Design review of a nanobody against a stress-response A/B barrel protein

The surface covered by this nanobody was a helical stretch rich in alanine, together with the strand and loop residues beside it. It belonged to a stress-response A/B barrel domain-containing protein from Armatimonadota, and the sequence used may represent only one domain. All effects on binding described here, like the structures themselves, came from a structure prediction model and were not measured in a laboratory.

Target sequence: MFFHAVYFYPREDAQPGDAEALAEGCRTLASIPGLTFFSVGHAAGTPREVVDNSYAVALLTAFADTAGHDVYQDHPVHLAFIAANKHLWSRVQVYDSIVE

Starting nanobody: DVQLVESGGGLVQPGGSLRLSCAASGFTFSDYVMSWFRQAPGKEREFIGAISGKSGAVYYADSEKGRFTISRDNSKNTLYLQMNSLRPEDTAVYYCAADREGSYKGAAGYDYWGQGTLVTVSS

In silico complex, binder last:
Amino acid sequence: MFFHAVYFYPREDAQPGDAEALAEGCRTLASIPGLTFFSVGHAAGTPREVVDNSYAVALLTAFADTAGHDVYQDHPVHLAFIAANKHLWSRVQVYDSIVE
Amino acid sequence: DVQLVESGGGLVQPGGSLRLSCAASGFTFSDYVMSWFRQAPGKEREFIGAISGKSGAVYYADSEKGRFTISRDNSKNTLYLQMNSLRPEDTAVYYCAADREGSYKGAAGYDYWGQGTLVTVSS
């Protein structure tokens, strides 16, 4: 199983509603075939020092294998998402992991 | 030696039309998503829309109300913005930007920016 976890960080000049607009953009990705898990959320705000609470949107996805992830990355819906929404974030942090 | 040069800005009366151009050089134009932004005096820079280099698909900001049309001509390395039914609130400096298609760099990470062209809508 392949997990693809993406954390979108806000711009310094982020406006009210930008995080929700980005989350709505992320939800369009749910239609891409091959997803075994899909979620869009935000930082839970838990207090431990090691917890990064500074991201705006978490996009957590899973696939059966690397091939499913590769199809997702090149899918027209995914490219459309990037083109339409990248102006809403400053950077992303991605963690890709394999669970056997 | 990458350049993006906007042109076509100027003074126009309310209800008028303008067509902006963004001439690109120094990179493979069809590999890039091209975007339009604007910045009105005292306001944050605002996304207008983007157009894919490969597919030609166009994506407009939700705030866009259908008065603007984005197009590109890959044979001329040129991006266009057709603006119709112009209003005083459309007064801004208009910028084109380029980013490699599929890049996750975000708003601060567009690879290239033009220097802008001023559009003034006033009677």
């Amino acid at each position: 199983m392949f997990f693809h976890a993406v954390y979108f960080y806000p711009r310094e000049d982020a406006q009210p509603g930008d995080a929700e607009a980005l989350a709505e953009g992320c939800r369009t990705l749910a239609s891409i075939p091959g997803l075994t898990f899909f979620s869009v959320g935000h930082a839970a705000g838990t207090p431990r020092e090691v917890v990064d609470n500074s991201y705006a949107v978490a996009l957590l996805t899973a696939f059966a294998d690397t091939a499913g992830h590769d199809v997702y990355q090149d899918h027209p819906v995914h490219l459309a998402f990037i083109a339409a929404n990248k102006h809403l974030w400053s950077r992303v942090q991605v963690y890709d992991s394999i669970v056997e | 030696d990458v350049q993006l040069v906007e042109s076509g800005g100027g003074l126009v009366q309310p209800g008028g039309s303008l067509r902006l151009s963004c001439a690109a050089s120094g990179f493979t134009f069809s590999d890039y998503v091209m975007s339009w932004f604007r910045q009105a005096p005292g306001k944050e820079r605002e996304f207008i829309g983007a157009i894919s280099g490969k597919s030609g698909a166009v994506y407009y900001a939700d705030s866009e109300k259908g008065r603007f049309t984005i197009s590109r001509d890959n044979s001329k390395n040129t991006l266009y913005l057709q603006m119709n039914s112009l209003r005083p609130e459309d007064t801004a400096v208009y910028y084109c930007a380029a980013d490699r298609e599929g890049s996750y760099k975000g708003a601060a990470g567009y690879d290239y920016w033009g220097q802008g062209t001023l559009v003034t809508v006033s009677s």

In the starting model, the nanobody's Val33 in CDR1 rested on target Ala83, and its Tyr59 in CDR2 lay across Ala80, Ala83 and Ala84. Framework residues Phe37 and Phe47 met target His87, while framework Glu44 sat near the like charge of target Asp13. CDR3 contacted target Lys86 and reached Arg11, His78, Ile82, His87, Trp89 and Val92. Every mutation below was made in the nanobody, and each variant was built on and compared with the current lead, the best design up to that point.

1. Lys105Ser and Gly106Phe, made together in CDR3, ranked far lower than the starting design. Both original residues had only grazed target Lys86, Trp89 and Ser90, and the variant could not be placed on the target with confidence. This pair alone could not show which mutation was responsible.

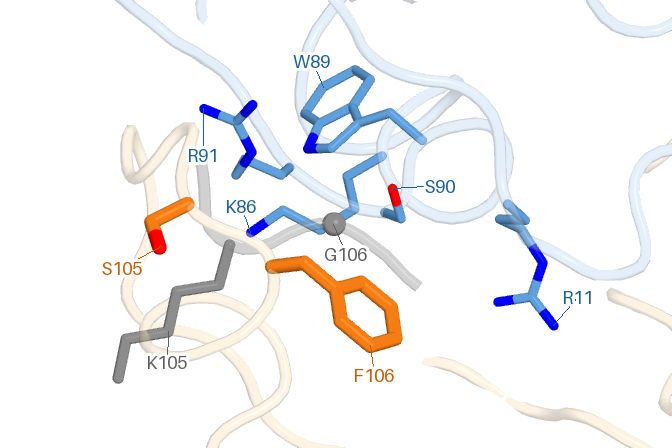
Lys105Ser and Gly106Phe near target Arg11, Lys86, Trp89, Ser90 and Arg91, with old side chains in gray, new ones in orange and target residues in blue. The close-ups each come from a single predicted structure, whose polar contacts are dashed; the text goes by what most predictions agree on, which may be fewer bonds.

2. Tyr104Ser in CDR3 also ranked far lower. The tyrosine had lain against target His78, Ile82 and Val92, with a hydrogen bond to His78 and a backbone hydrogen bond to Trp89. No reliable binding arrangement emerged with serine, which was probably too small and polar to cover this largely hydrophobic patch.

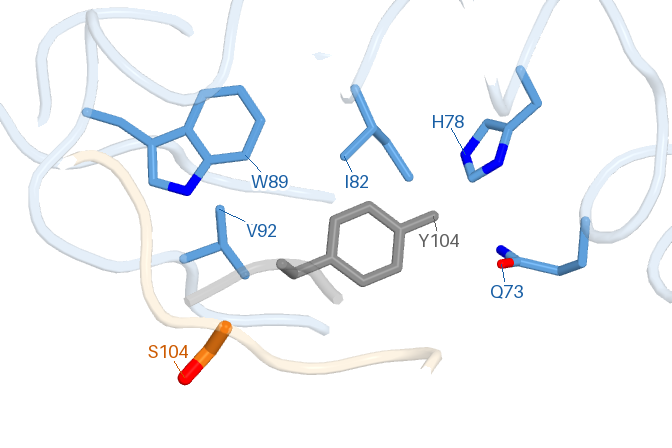
Tyr104Ser among target Gln73, His78, Ile82, Trp89 and Val92.

3. With Gly106Arg, the design ranked far below the current lead. The glycine's light contact with target Lys86, Trp89 and Ser90 gave way to an uncertain placement. Glycine has no side chain, so a long, charged arginine may have found no room where the loop passed the target.

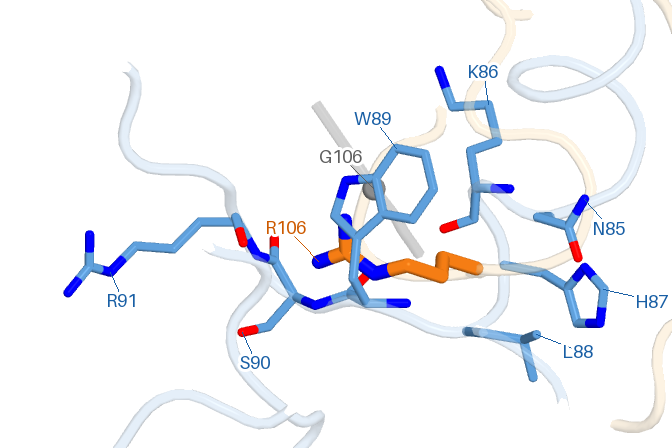
Gly106Arg, laid onto the earlier design's pose, beside target residues Asn85 through Arg91.

4. Combining Tyr59Leu in CDR2 with Asp99Thr in CDR3 gave a much lower rank. Tyr59 had covered target Ala80, Ala83 and Ala84, and Asp99 had formed a salt bridge with target Lys86. The variant had no dependable position on the target. Leucine lacks the broad ring that suits a flat alanine surface, and threonine lacks the charge to pair with lysine, so either loss or both could have mattered.

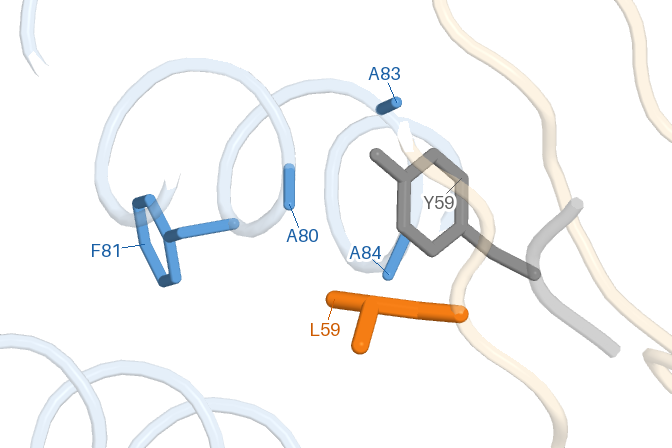
Tyr59Leu beside target Ala80, Phe81, Ala83 and Ala84.

5. Gly106Ser ranked far lower. Although serine added only a small side chain next to target Lys86, Trp89 and Ser90, the model lost confidence in the complex. Arginine's length and charge were therefore unlikely to be the whole difficulty at this position.

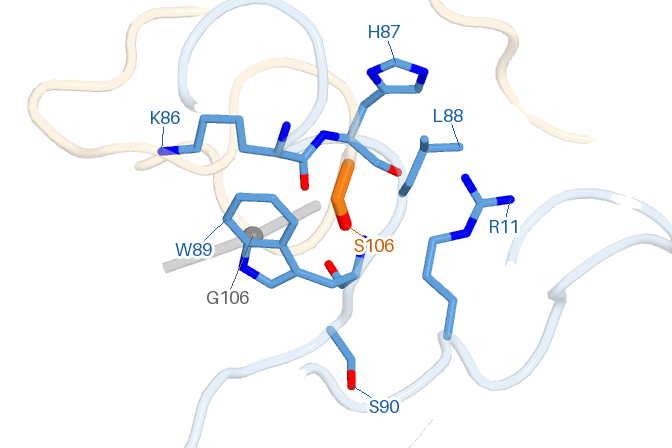
Gly106Ser, superimposed on the earlier design's pose, with target Arg11 and Lys86 through Ser90.

6. The Gly106Ala variant likewise ranked far lower. A single added methyl group near target Lys86, Trp89 and Ser90 was enough to leave the docking unresolved. This suggested either a very tight space or a backbone conformation that only glycine adopts comfortably.

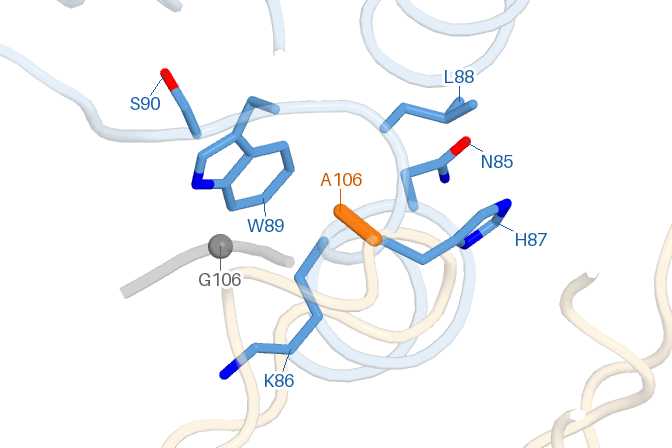
Gly106Ala, laid onto the earlier design's pose, alongside target Asn85 through Ser90.

7. A far lower rank followed Gly106Met as well. Methionine is flexible and can often adapt to a hydrophobic neighbor, but it found no convincing fit where glycine had skimmed target Lys86, Trp89 and Ser90. Charged, polar and nonpolar replacements had now fared alike, which pointed to the presence of a side chain more than to its chemistry.

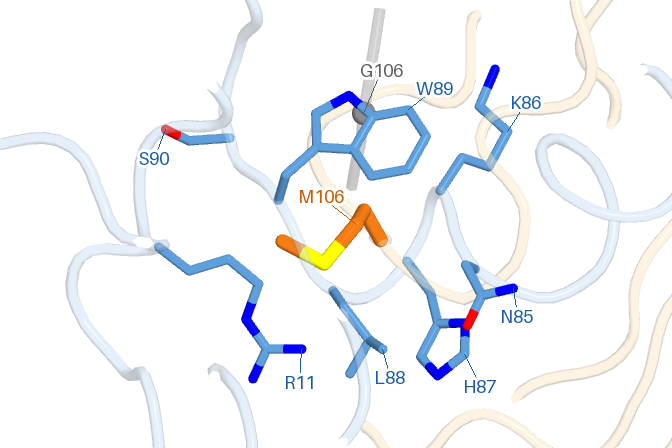
Gly106Met, overlaid on the earlier design's pose, with target Arg11 and Asn85 through Ser90.

8. Tyr104His ranked lower, though by less than serine had at this position. The tyrosine's contacts with target His78, Ile82, Trp89 and Val92 had no trustworthy counterpart in the new model. Histidine kept an aromatic ring, but a smaller and more polar one, which plausibly suited the isoleucine and valine less well.

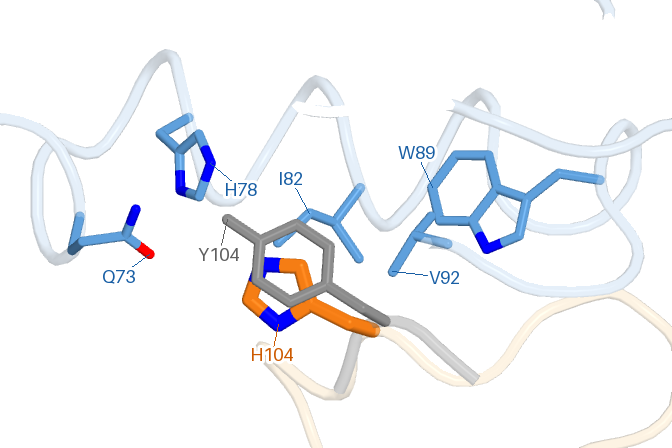
Tyr104His with target Gln73, His78, Ile82, Trp89 and Val92.

9. Val58Ala in CDR2 ranked higher than the starting design and became the current lead. Neither valine nor alanine made a consistent contact with the target, so the contacts did not explain the gain. An indirect effect on the neighboring nanobody residue Tyr59 was possible but not shown. Ala58 was carried forward.

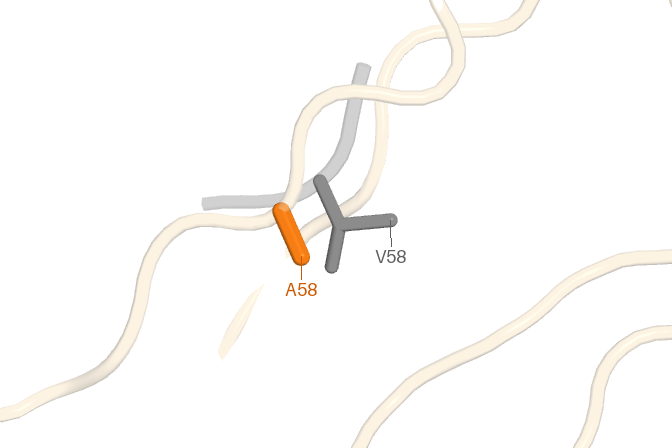
Val58Ala, with no target residue close enough to be drawn.

10. Against this new lead, Ala50Arg in CDR2 ranked far lower. The alanine had just brushed target Ala83, and with arginine the nanobody could not be positioned reliably. The long side chain may have crowded the helix or brought a positive charge too close to target Lys86.

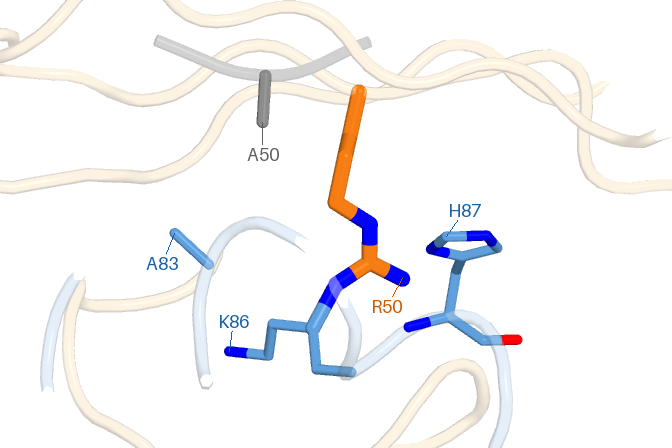
Ala50Arg near target Ala83, Lys86 and His87.

11. Gly106Ser, now made on the lead carrying Ala58, again ranked far lower. Glycine had still made only glancing contact with target Lys86, Trp89 and Ser90, and serine again left the complex ill defined. The change in CDR2 had evidently not made this CDR3 position more tolerant.

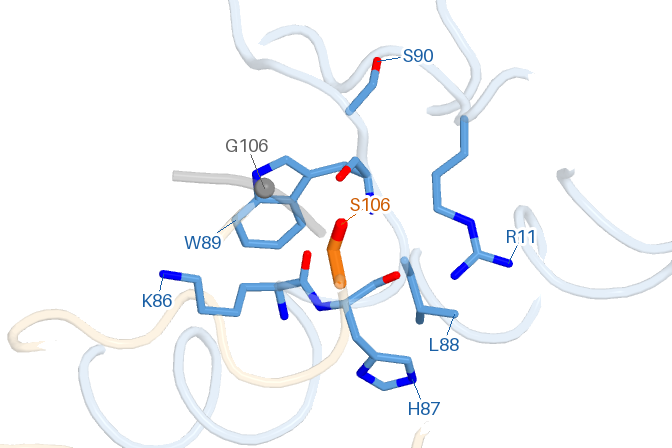
Gly106Ser, laid onto the earlier design's pose, near target Arg11 and Lys86 through Ser90.

12. Tyr110Asp in CDR3 put the variant far lower in the ranking. The tyrosine had leaned against target Lys86, whereas the aspartate variant settled into no credible arrangement. An acid could in principle pair with lysine, but aspartate is short and cannot cover the lysine's hydrocarbon stem as a ring can. That covering was probably the more useful role here.

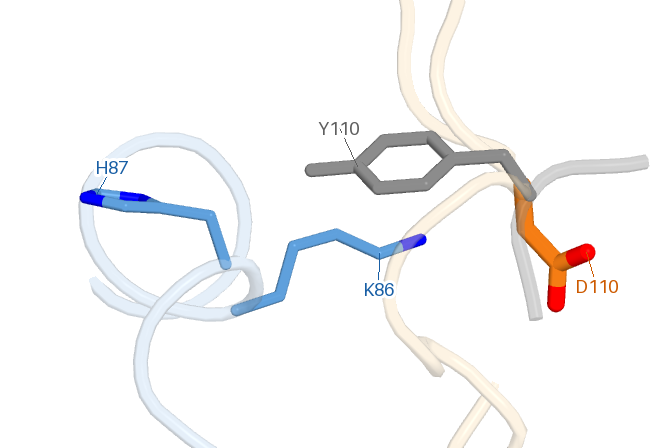
Tyr110Asp next to target Lys86 and His87.

13. The CDR3 mutation Glu101Gly ranked much lower. Glutamate had only marginal contact with target Leu79, yet without it the nanobody's placement became uncertain. So slight a contact did not account for the drop. The added glycine may have made the loop too flexible to hold its shape.

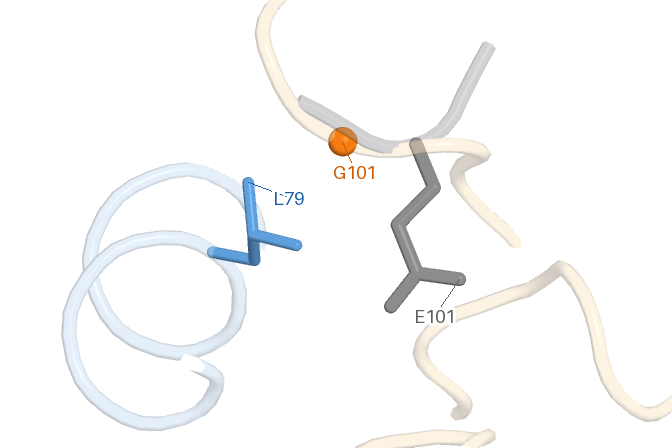
Glu101Gly beside target Leu79.

14. On its own, Lys105Ser ranked about level with the current lead and was not kept. Lysine had lightly touched target Lys86 and Trp89, and serine did the same while also brushing Ser90. The long, charged side chain appeared to contribute little, which made Gly106Phe the likelier cause of the fall in variant 1.

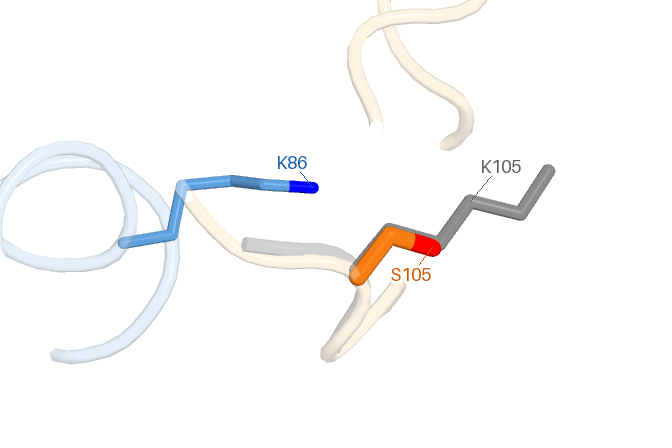
Lys105Ser beside target Lys86.

15. Tyr104Leu and Ala108Tyr, both in CDR3, together ranked higher, and the pair was carried forward in the current lead. Leu104 gave up the tyrosine's hydrogen bond and packing with target His78, but nestled against Ile82 and Val92 and kept the backbone hydrogen bond to Trp89. Where Ala108 had made no lasting contact, Tyr108 lay against target Arg11 and Ser90 and hydrogen-bonded to the backbone of Glu12. Leucine plausibly supplied the hydrophobic bulk that serine and histidine had lacked, while the new tyrosine widened the interface. Neither mutation was tried alone, so the gain could not be assigned to either.

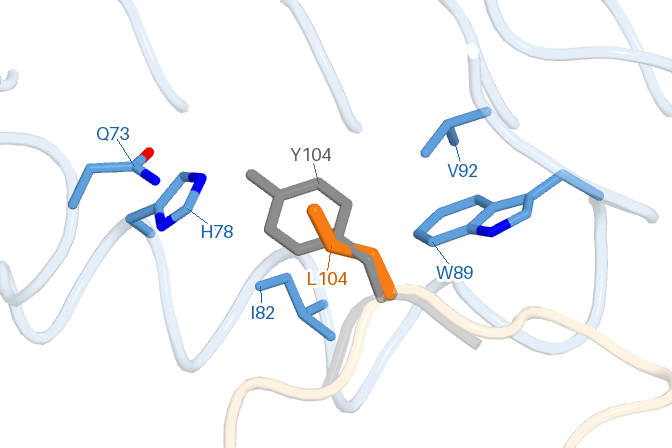
Tyr104Leu among target Gln73, His78, Ile82, Trp89 and Val92.

16. Adding Val33Leu in CDR1 ranked higher again, making this variant the current lead. Like valine, leucine rested on target Ala83, and its longer reach may have given a closer fit over that small residue. Elsewhere, the nanobody's Tyr108 gained a hydrogen bond to target Asp13, and its Phe37 lost its packing against target His87. The benefit could therefore have come from a small shift of the whole interface.

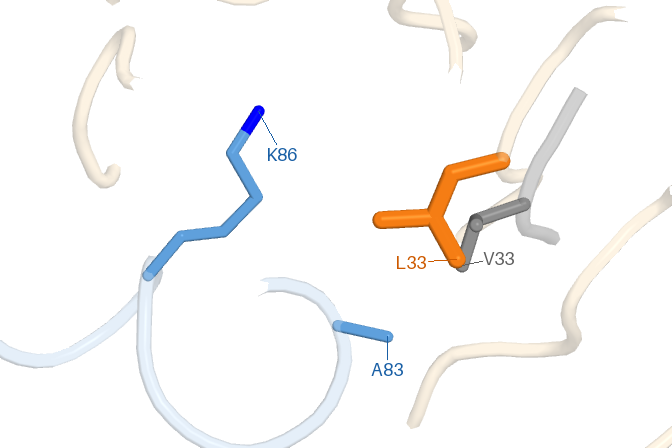
Val33Leu near target Ala83 and Lys86.

17. The CDR3 pair Gly106Asn and Ala107Arg ranked far lower. Gly106 had skirted target Lys86, Trp89 and Ser90, while Ala107 had sat against Arg11 and His87 and formed backbone-to-backbone hydrogen bonds with Lys86 and Trp89. The variant yielded no well-supported complex. The new arginine might have crowded or repelled target Arg11, but losing Gly106 had been enough for a large drop before, so the effect of Ala107Arg remained unknown.

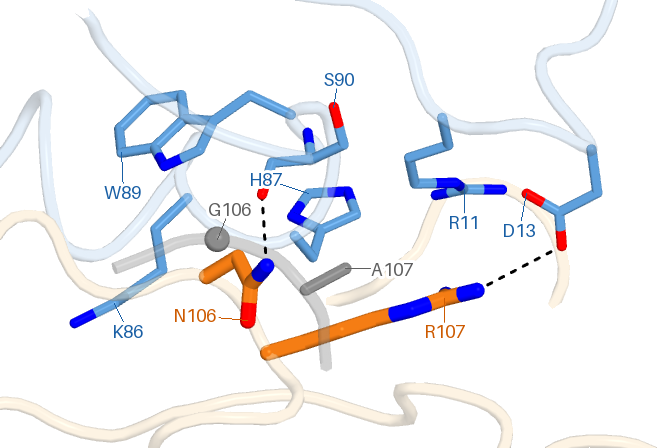
Gly106Asn and Ala107Arg with target Arg11, Asp13, Lys86, His87, Trp89 and Ser90.

18. Lys105Asn left the rank essentially unchanged, and the current lead kept its lysine. Both residues made a backbone hydrogen bond to target Lys86. Together with the earlier serine result, this suggested that the main chain mattered more than the side chain at this position.

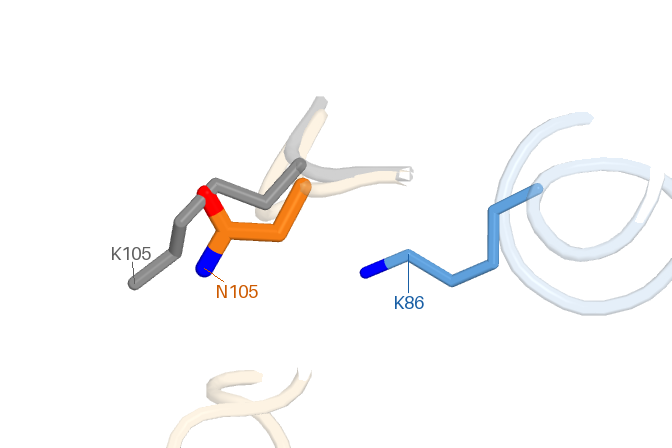
Lys105Asn next to target Lys86.

19. Gly106Thr ranked far lower than the current lead. This variant could still be placed on the target, and threonine kept faint contact with Lys86 and Ser90 but no longer with Trp89. The neighboring nanobody residue Ala107 also lost its backbone-to-backbone hydrogen bond with target Trp89. That loss supported the inference that a side chain at position 106 disturbed the close main-chain pairing between CDR3 and the target.

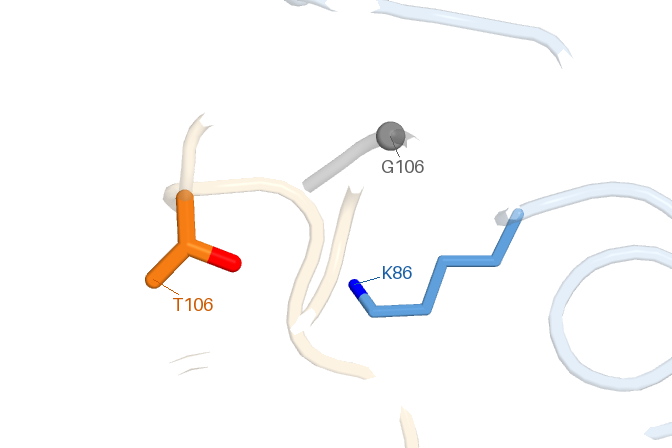
Gly106Thr beside target Lys86, with the old binder laid onto the new pose.

The best design overall was variant 16, which carried Val33Leu, Val58Ala, Tyr104Leu and Ala108Tyr. It ranked far higher than the starting nanobody, and its interface was predicted with moderate confidence.

Final nanobody: DVQLVESGGGLVQPGGSLRLSCAASGFTFSDYLMSWFRQAPGKEREFIGAISGKSGAAYYADSEKGRFTISRDNSKNTLYLQMNSLRPEDTAVYYCAADREGSLKGAYGYDYWGQGTLVTVSS

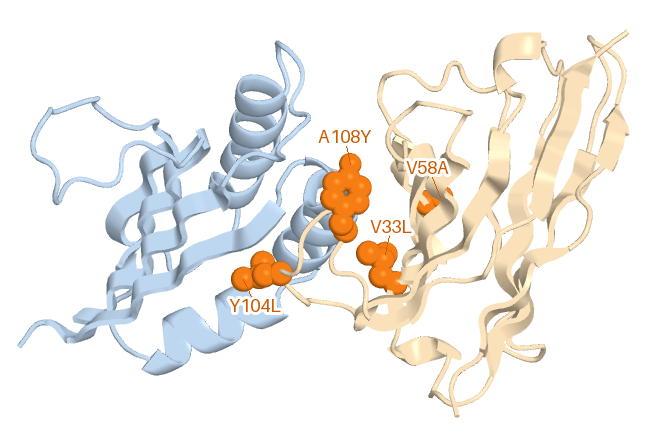
The whole final complex, with the target in pale blue, the binder in pale orange and the side chains that differ from the start as orange spheres.

Against this target, the predictions favored a CDR3 whose main chain ran close to target Lys86 and Trp89, held by backbone hydrogen bonds involving nanobody residues 103, 104, 105 and 107. The clearest preference was for glycine at 106, even though it hardly touched the target: every replacement tried, down to alanine, ranked far lower. Position 105 accepted lysine, serine or asparagine about equally. Hydrophobic bulk was favored at 104, facing target Ile82 and Val92, and the best combination paired leucine there with a tyrosine at 108 reaching target Arg11 and Asp13.

Along the helix, the favored design met the target's alanines with Leu33 and Tyr59, its His87 with Phe47, and its Lys86 with both the charge of Asp99 and the ring of Tyr110. The evidence for these was uneven, since Tyr59 and Asp99 were changed only together and Phe47 was never varied. The nanobody's Ala58 and Glu101 were also preferred, for reasons their contacts did not reveal. In the predictions, the changes to avoid were any side chain at 106, a smaller polar residue at 104, arginine at 50, aspartate at 110, glycine at 101, and the joint loss of the ring at 59 and the acid at 99.